Client: A phenylalanine projects from a loop of my target, the FeoA-like domain-containing protein of a Bifidobacterium ferrous iron transporter. How does my minibinder meet it?

The target: MSSTSPSHSLTLETCPLNTDVVIRAIALDERHRFRMLELGLRDGVTVRVVQKSNFGGRVVAKGTERIALDESTARSIHVTTTTAQTAH

The starting minibinder: PSLAEIARAAAEVNLESGRGEDSGFYGFQPLSREQTLAALRRRFPGLSEAELRRAIDRMARVAKRYARELRRRGELELSWTREQVREVVRRLQ

Predicted structure:
């Protein structure tokens, strides 16, 4: 059987820099998920991590907007790359 | 200058030059490692790259420890605040 071990563990913390990724799940409590929605960050949105900060966080680009996320928040946002096959 | 003094300067540069309130930005955005290194080279032109990188690593360890404290207390909201970065400066004494 040709390769089928899907890897589904990428987060905004671990994904490659400057690579388009799609948000698949936000594992935060309801209050923080609501704040994410206010920023336009939800399932299906394409973003890029453009900077790793000295403080462990990430700067995420959504279009022209830049959103600073601390490391634990970035770790809680699960993504897939757009360069893989079209499996979700 | 001691490793501690250089590490504190690294945190101070992040506090002073980080971005937080420009249009189109959300949350406080500390500097990248390379931006911090560049600023430290200007402030300490006689130090080696290795000394500057060790100081940045010390600052990062203090910041990471403080972030764990903030998470345990439920005090970390999506991103760092300027006041939280200022506390990292204080902890690098």
């Amino acid at each position: 059987m040709s390769s089928t071990s899907p890897s589904h563990s990428l987060t905004l913390e671990t994904c490659p820099l400057n690579t388009d990724v799609v948000i698949r799940a936000i594992a935060l409590d309801e209050r923080h998920r609501f704040r994410m929605l206010e920023l336009g960050l939800r399932d299906g949105v394409t973003v890029r991590v453009v900077q790793k900060s000295n403080f462990g966080g990430r700067v995420v680009a959504k279009g022209t907007e830049r959103i600073a996320l601390d490391e634990s928040t970035a770790r809680s946002i699960h993504v897939t790359t757009t360069t893989a096959q079209t499996a979700h | 200058p001691s490793l501690a003094e250089i590490a504190r300067a690294a945190a101070e540069v992040n506090l002073e030059s980080g971005r937080g309130e420009d249009s189109g930005f959300y949350g406080f955005q500390p500097l990248s490692r390379e931006q911090t290194l560049a600023a430290l080279r200007r402030r300490f032109p006689g130090l080696s790259e290795a000394e500057l990188r060790r100081a940045i690593d010390r600052m990062a360890r203090v910041a990471k420890r403080y972030a764990r404290e903030l998470r345990r207390r439920g005090e970390l909201e999506l991103s760092w605040t300027r006041e939280q970065v200022r506390e990292v400066v204080r902890r690098l004494q």

Consultant: That is target Phe55, surrounded by the binder's Asn14, Pro30, Met59, Ala63, Trp80, Val85 and Val88. Binder loops also pair backbone to backbone with target Asn54, Arg66, Ala68 and Asp70. Every structure here is a computed model, and every effect on binding is predicted from such models rather than measured.

Client: The first step is Ala60Arg, in the binder's third helix, where alanine only grazes target Asn54. What happens to binding?

Consultant: Predicted binding increases, and this becomes the running best. Arginine lies against target Asn54 and hydrogen-bonds to its backbone. Its reach and positive charge probably suit this spot.

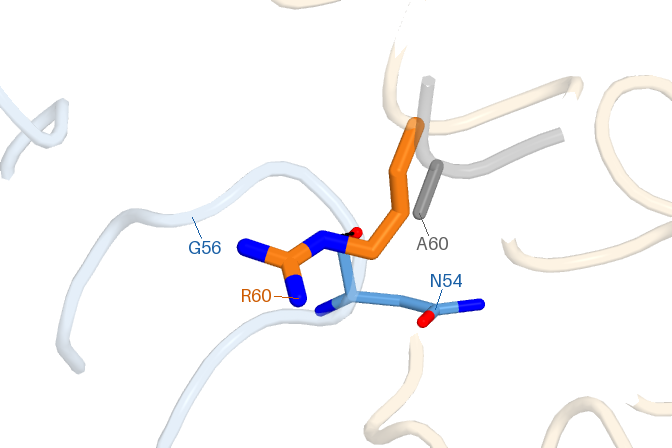
Ala60Arg beside target Asn54 and Gly56, with the old side chain gray, the new one orange and target residues blue. These views use one predicted model apiece and draw its polar contacts as dashes; a bond that most other predictions lack is treated as absent in the text.

Client: Binder Ser32 rests against target Gln51. Does Ser32Gln improve recognition?

Consultant: No, modelled recognition worsens, so serine stays. Glutamine meets the same target residue and gains no partner, suggesting that its extra length is a burden in this loop.

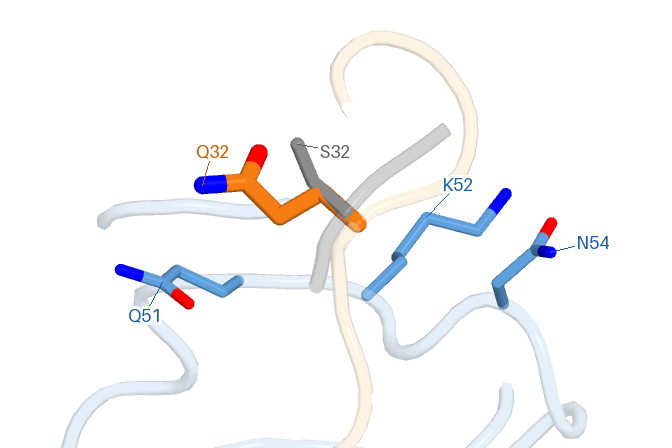
Ser32Gln near target Gln51, Lys52 and Asn54.

Client: Binder Phe28, in the same loop, just brushes target Ala68. Does the Phe28Met variant bind less or more avidly than the running best?

Consultant: Far less avidly, by prediction. Methionine makes the same faint contact, so the interface doesn't explain the drop. The ring may support the loop's own shape.

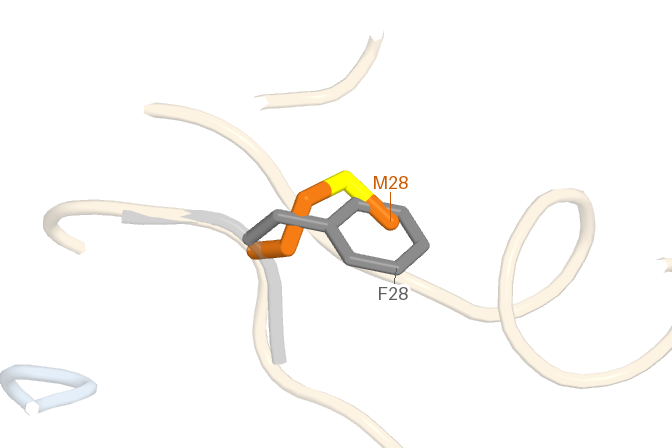
Phe28Met, with no target residue close enough to be drawn.

Client: Binder Ile56 hardly reaches target Asn54, while binder Leu78 sits on target His32, Arg35 and Met36. Does Ile56Ser + Leu78Tyr strengthen the hold?

Consultant: Yes, the computed hold strengthens, and both changes carry forward. Binder Ser56 hydrogen-bonds to target Asn54, though binder Arg60 loses its bond there. The tyrosine keeps the backbone bond to target Asp70 and covers target Arg35, Met36, Leu39 and Leu69. A broad ring plausibly fills this largely hydrophobic patch better, but this step alone cannot divide the credit.

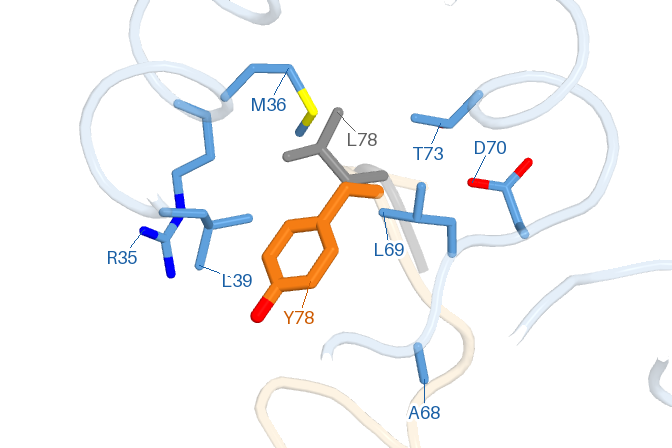
Leu78Tyr among target Arg35, Met36, Leu39, Leu69 and Asp70.

Client: Binder Tyr26 lies on target Leu39, Glu65 and Ile67, with backbone bonds to target Arg66 and Ala68. What does Tyr26Phe do to binding?

Consultant: Predicted binding stays put, and tyrosine is retained. Phenylalanine reproduces all those contacts, so the hydroxyl appears dispensable.

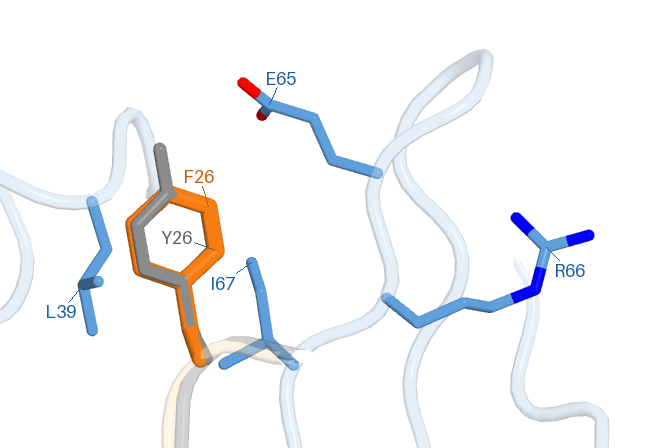
Tyr26Phe against target Leu39, Glu65, Arg66 and Ile67.

Client: Does Tyr78His improve recognition? The binder's tyrosine currently spans target Arg35, Met36, Leu39 and Leu69.

Consultant: No, recognition is predicted to worsen. Histidine keeps the backbone bond but no longer reaches target Leu69, and neighbouring binder Ser79 loses its hydrogen bond to target Ala68. A smaller, more polar ring probably covers this greasy patch less well.

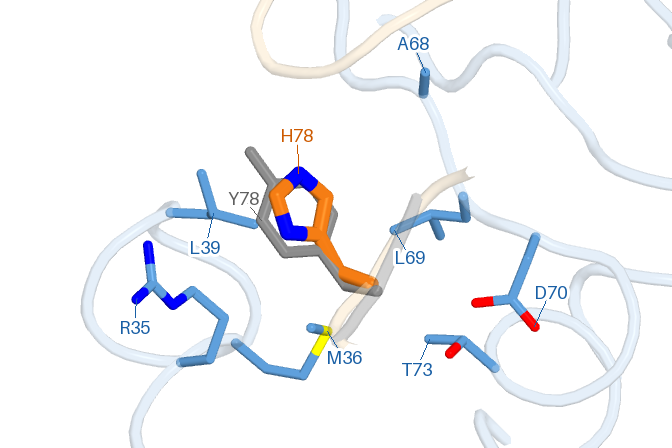
Tyr78His among target Arg35, Met36, Leu39 and Leu69.

Client: Tyr26Gln removes the binder ring lying on target Leu39, Glu65 and Ile67. Is binding less or more avid?

Consultant: About equally avid in the model, so the running best stands. Glutamine still touches target Leu39 and Ile67 and preserves the backbone pairing. That pairing, which needs no ring, may be this position's main contribution.

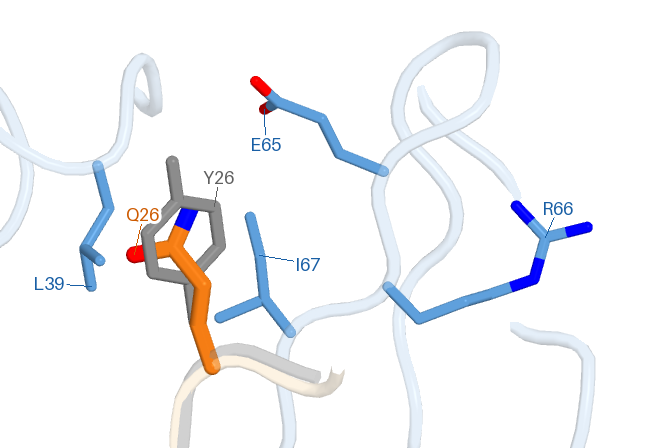
Tyr26Gln beside target Leu39, Glu65, Arg66 and Ile67.

Client: Binder Arg60 now leans on target Asn54 and forms a salt bridge with target Glu71. Does Arg60Met tighten the grip?

Consultant: No, the predicted grip weakens. Methionine contacts target Asn54 and Phe55 but has no charge to offer the glutamate, which is a likely cost. Target Asn54 also loses its contacts with binder Arg33 and Ser56, while gaining a hydrogen bond with binder Ser32.

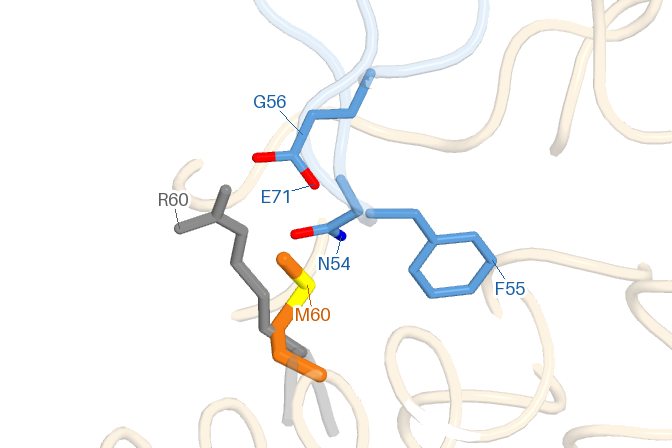
Arg60Met near target Asn54, Phe55 and Glu71.

Client: Binder Leu31 pairs its backbone with that of target Asn54. Suppose Leu31Asp goes in. What happens to binding?

Consultant: Computed binding decreases. The backbone bond survives, and elsewhere binder Lys64 gains a salt bridge to target Glu71 while binder Glu77 loses a hydrogen bond to target His32. That trade gives no clear explanation. Perhaps a charge in place of leucine unsettles the loop.

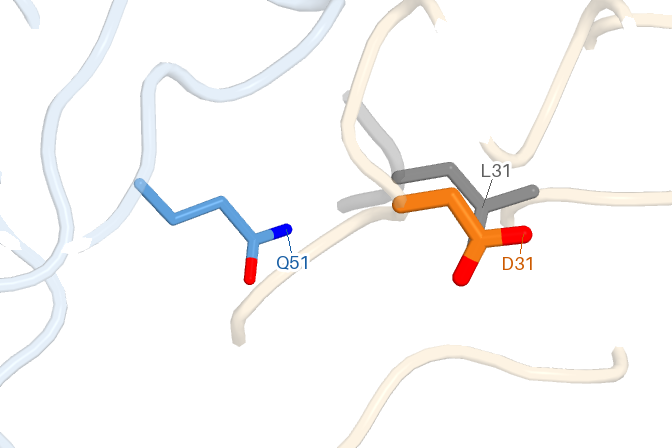
Leu31Asp near target Gln51.

Client: Binder Phe25 lies across target Val59 and Arg66. Does Phe25Ile confer better recognition?

Consultant: Yes, predicted recognition improves, and isoleucine joins the running best. It touches only target Arg66, but binder Gln29 now packs against target Gln51, and the backbone of binder Pro30 hydrogen-bonds to that same residue. The compact, branched side chain may let the rest of the loop settle closer.

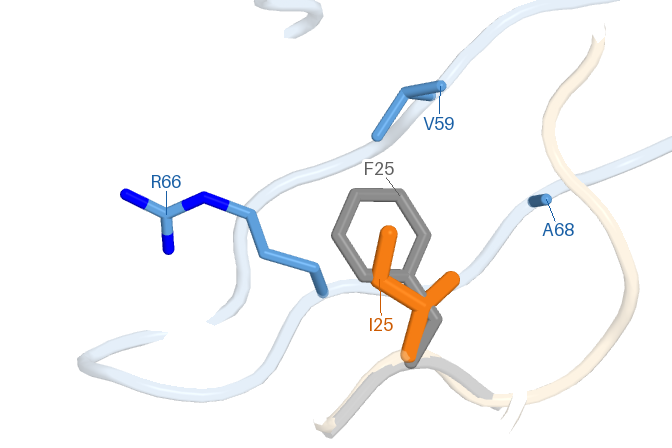
Phe25Ile beside target Val59, Arg66 and Ala68.

Client: Binder Gln29 hydrogen-bonds to target Gln51 and touches target Val59. Binder Arg71 forms a salt bridge with target Asp70 and hydrogen-bonds to target Ser72 and Thr73. Does Gln29Met + Arg71Thr bind less or more avidly?

Consultant: Far less avidly, the prediction says, and the binder cannot be placed reliably. Methionine lacks glutamine's amide, and threonine lacks arginine's reach and charge. Either loss could be responsible, or both.

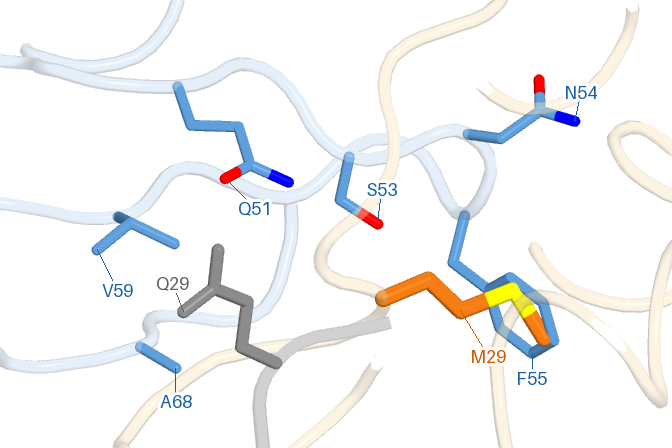
Gln29Met, with the variant laid onto the earlier design's pose, near target Gln51, Phe55 and Val59.

Client: Binder Tyr78 now covers target Ile67 as well as target Arg35, Met36, Leu39 and Leu69. Does Tyr78Ile strengthen the hold?

Consultant: No, the modelled hold gets weaker. Isoleucine picks up target Thr73 but gives up target Leu39 and Ile67. Being hydrophobic seems insufficient here without tyrosine's length and flat face.

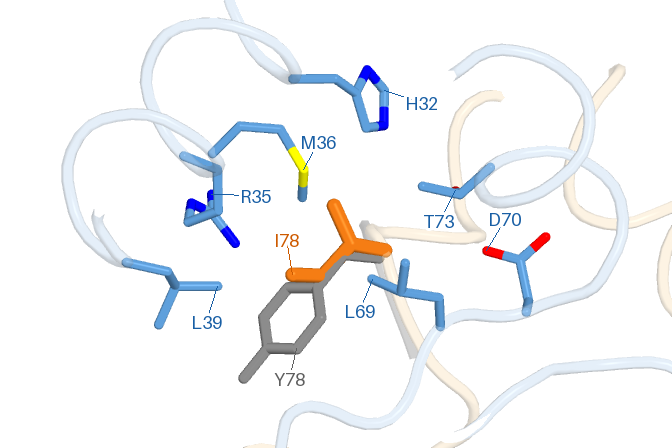
Tyr78Ile among target Arg35, Met36, Leu39, Leu69 and Thr73.

Client: What happens to binding with Arg60Lys, given the binder arginine's salt bridge to target Glu71?

Consultant: Binding is expected to stay about level, and arginine remains. Lysine only skims target Asn54 and Gly56, without that bridge. Since alanine and methionine both fare worse than arginine, positive charge in this area may matter more than one particular pairing.

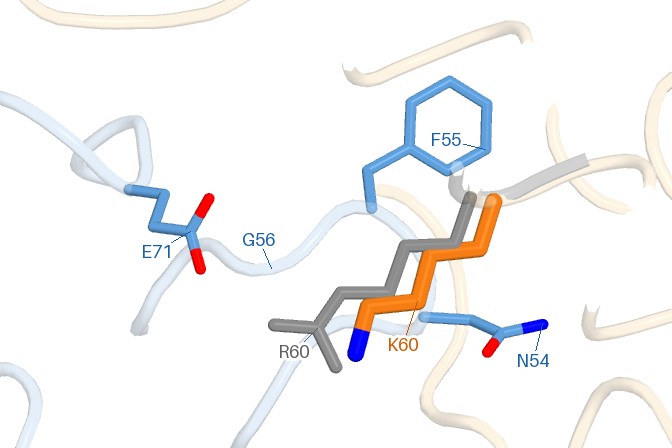
Arg60Lys near target Asn54, Gly56 and Glu71.

Client: Binder Leu31 has its backbone bond to target Asn54, and binder Tyr78 fills the patch around target Met36 and Leu69. Does Leu31Tyr + Tyr78Leu improve recognition?

Consultant: No, computed recognition worsens sharply. The backbone bonds persist, but the new leucine falls back to target His32, Arg35 and Met36, leaving target Leu39, Ile67 and Leu69. That fits the other replacements of binder Tyr78, although Leu31Tyr may share the blame.

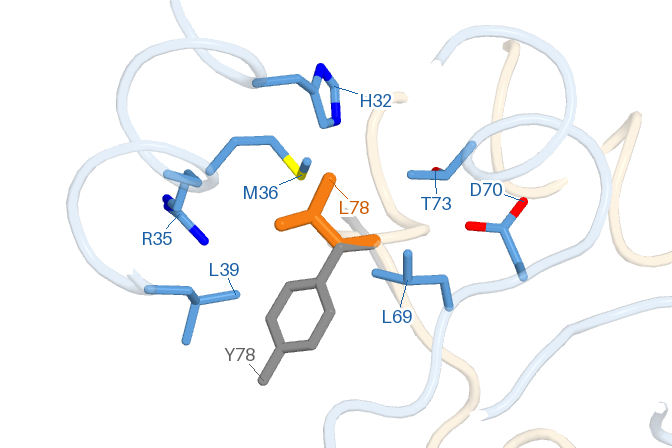
Tyr78Leu among target His32, Arg35, Met36, Leu39 and Leu69.

Client: Binder Ile25 rests on target Arg66. Is the Ile25Trp variant less or more avid than the running best?

Consultant: Much less avid, by prediction. Tryptophan still touches target Arg66, but binder Gln29 stops packing against target Gln51. With isoleucine ahead of both aromatics, bulk here seems to hinder the loop's fit.

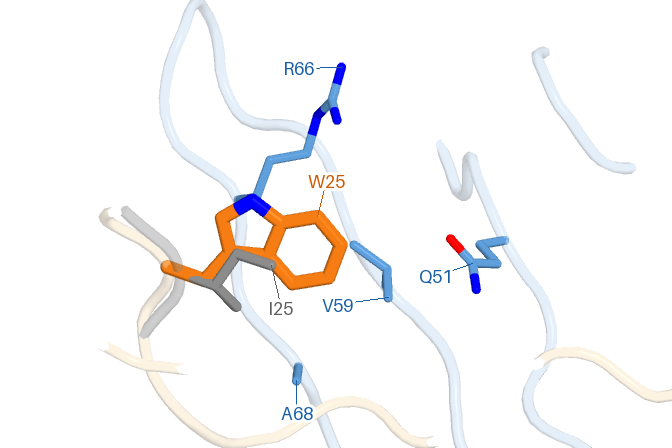
Ile25Trp beside target Gln51, Val59 and Arg66.

Client: Binder Ser79 hydrogen-bonds to the backbone of target Ala68. Does Ser79Phe make the binder hold on harder?

Consultant: No, predicted binding becomes far weaker. Phenylalanine lies against target Ala68 but has no hydroxyl to make that bond. Binder Pro30 also loses its bond to target Gln51, and binder Arg71 its packing on target Ser72, so the ring may be wedging the surfaces apart.

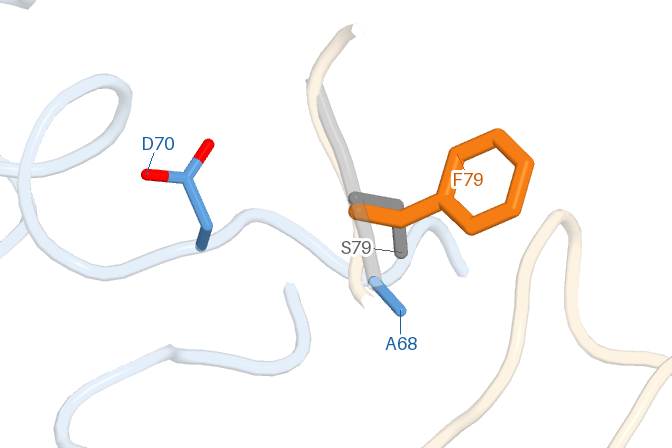
Ser79Phe beside target Ala68 and Asp70.

Client: Binder Leu76 sits against target Asp70. What happens to binding with Leu76Asp?

Consultant: Modelled binding hardly moves, so leucine stays. Aspartate gains a salt bridge with target Arg31 and hydrogen bonds with target Arg31 and His32. However, binder Tyr78 slips off target Ile67 and Leu69, and binder Gln29 loses packing on target Gln51. The gains and losses may cancel.

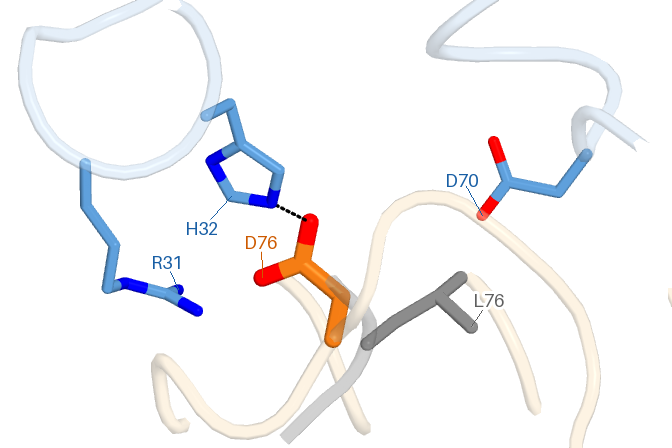
Leu76Asp near target Arg31, His32 and Asp70.

Client: Binder Arg60 reaches from the third helix to pair with target Glu71. Does Arg60Pro bind less or more avidly than the running best?

Consultant: Far less avidly in the prediction, and no trustworthy arrangement of the complex emerges. Proline removes the positive charge and also lacks the backbone hydrogen that a helix needs. A distorted helix could explain why it costs more than methionine does.

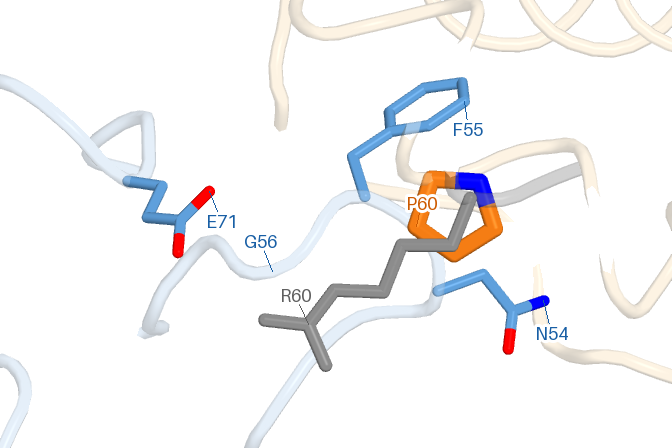
Arg60Pro near target Asn54, Phe55, Gly56 and Glu71.

Client: Binder Ala63, in the same helix, touches target Phe55. Does Ala63Thr improve recognition?

Consultant: No, predicted recognition is essentially unaffected, and alanine is kept. Threonine meets the same ring, while binder Tyr78 loses touch with target Ile67. There seems to be room for a slightly larger side chain, but no reward.

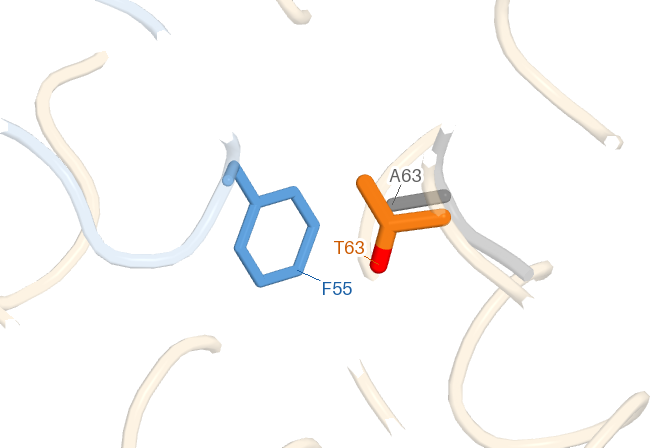
Ala63Thr beside target Phe55.

Client: Which design comes out best overall?

Consultant: The one carrying Phe25Ile + Ile56Ser + Ala60Arg + Leu78Tyr. It is predicted to bind far better than the starting minibinder, and its interface is modelled with confidence.

Its sequence: PSLAEIARAAAEVNLESGRGEDSGIYGFQPLSREQTLAALRRRFPGLSEAELRRASDRMRRVAKRYARELRRRGELEYSWTREQVREVVRRLQ

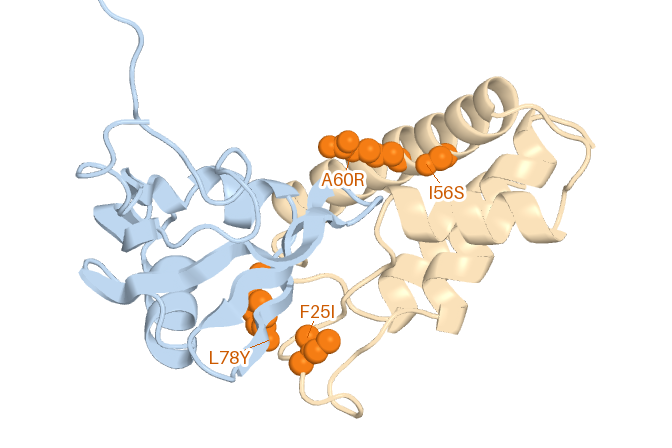
The whole final complex, with the target pale blue, the binder pale orange and the side chains that differ from the start as orange spheres.

Client: So what does this target want from a binder?

Consultant: The predictions favor a binder that encloses target Phe55 in mostly hydrophobic side chains and pairs its backbone with target Asn54, Arg66, Ala68 and Asp70. On the binder, they favor tyrosine at 78 to span the patch around target Met36, Leu39 and Leu69, a positive charge at 60 near target Glu71, a compact branched side chain at 25, and small serines at 32 and 79. Binder Phe28 and Leu31 look worth keeping, perhaps for the loop's shape. So do the polar contacts of binder Gln29, Ser56 and Arg71, although none is tested alone. Binder positions 26, 63 and 76 tolerate the changes tried.

The predictions argue against bulky rings at binder positions 25 and 79, smaller side chains at 78, aspartate at 31, and uncharged residues at 60, above all proline.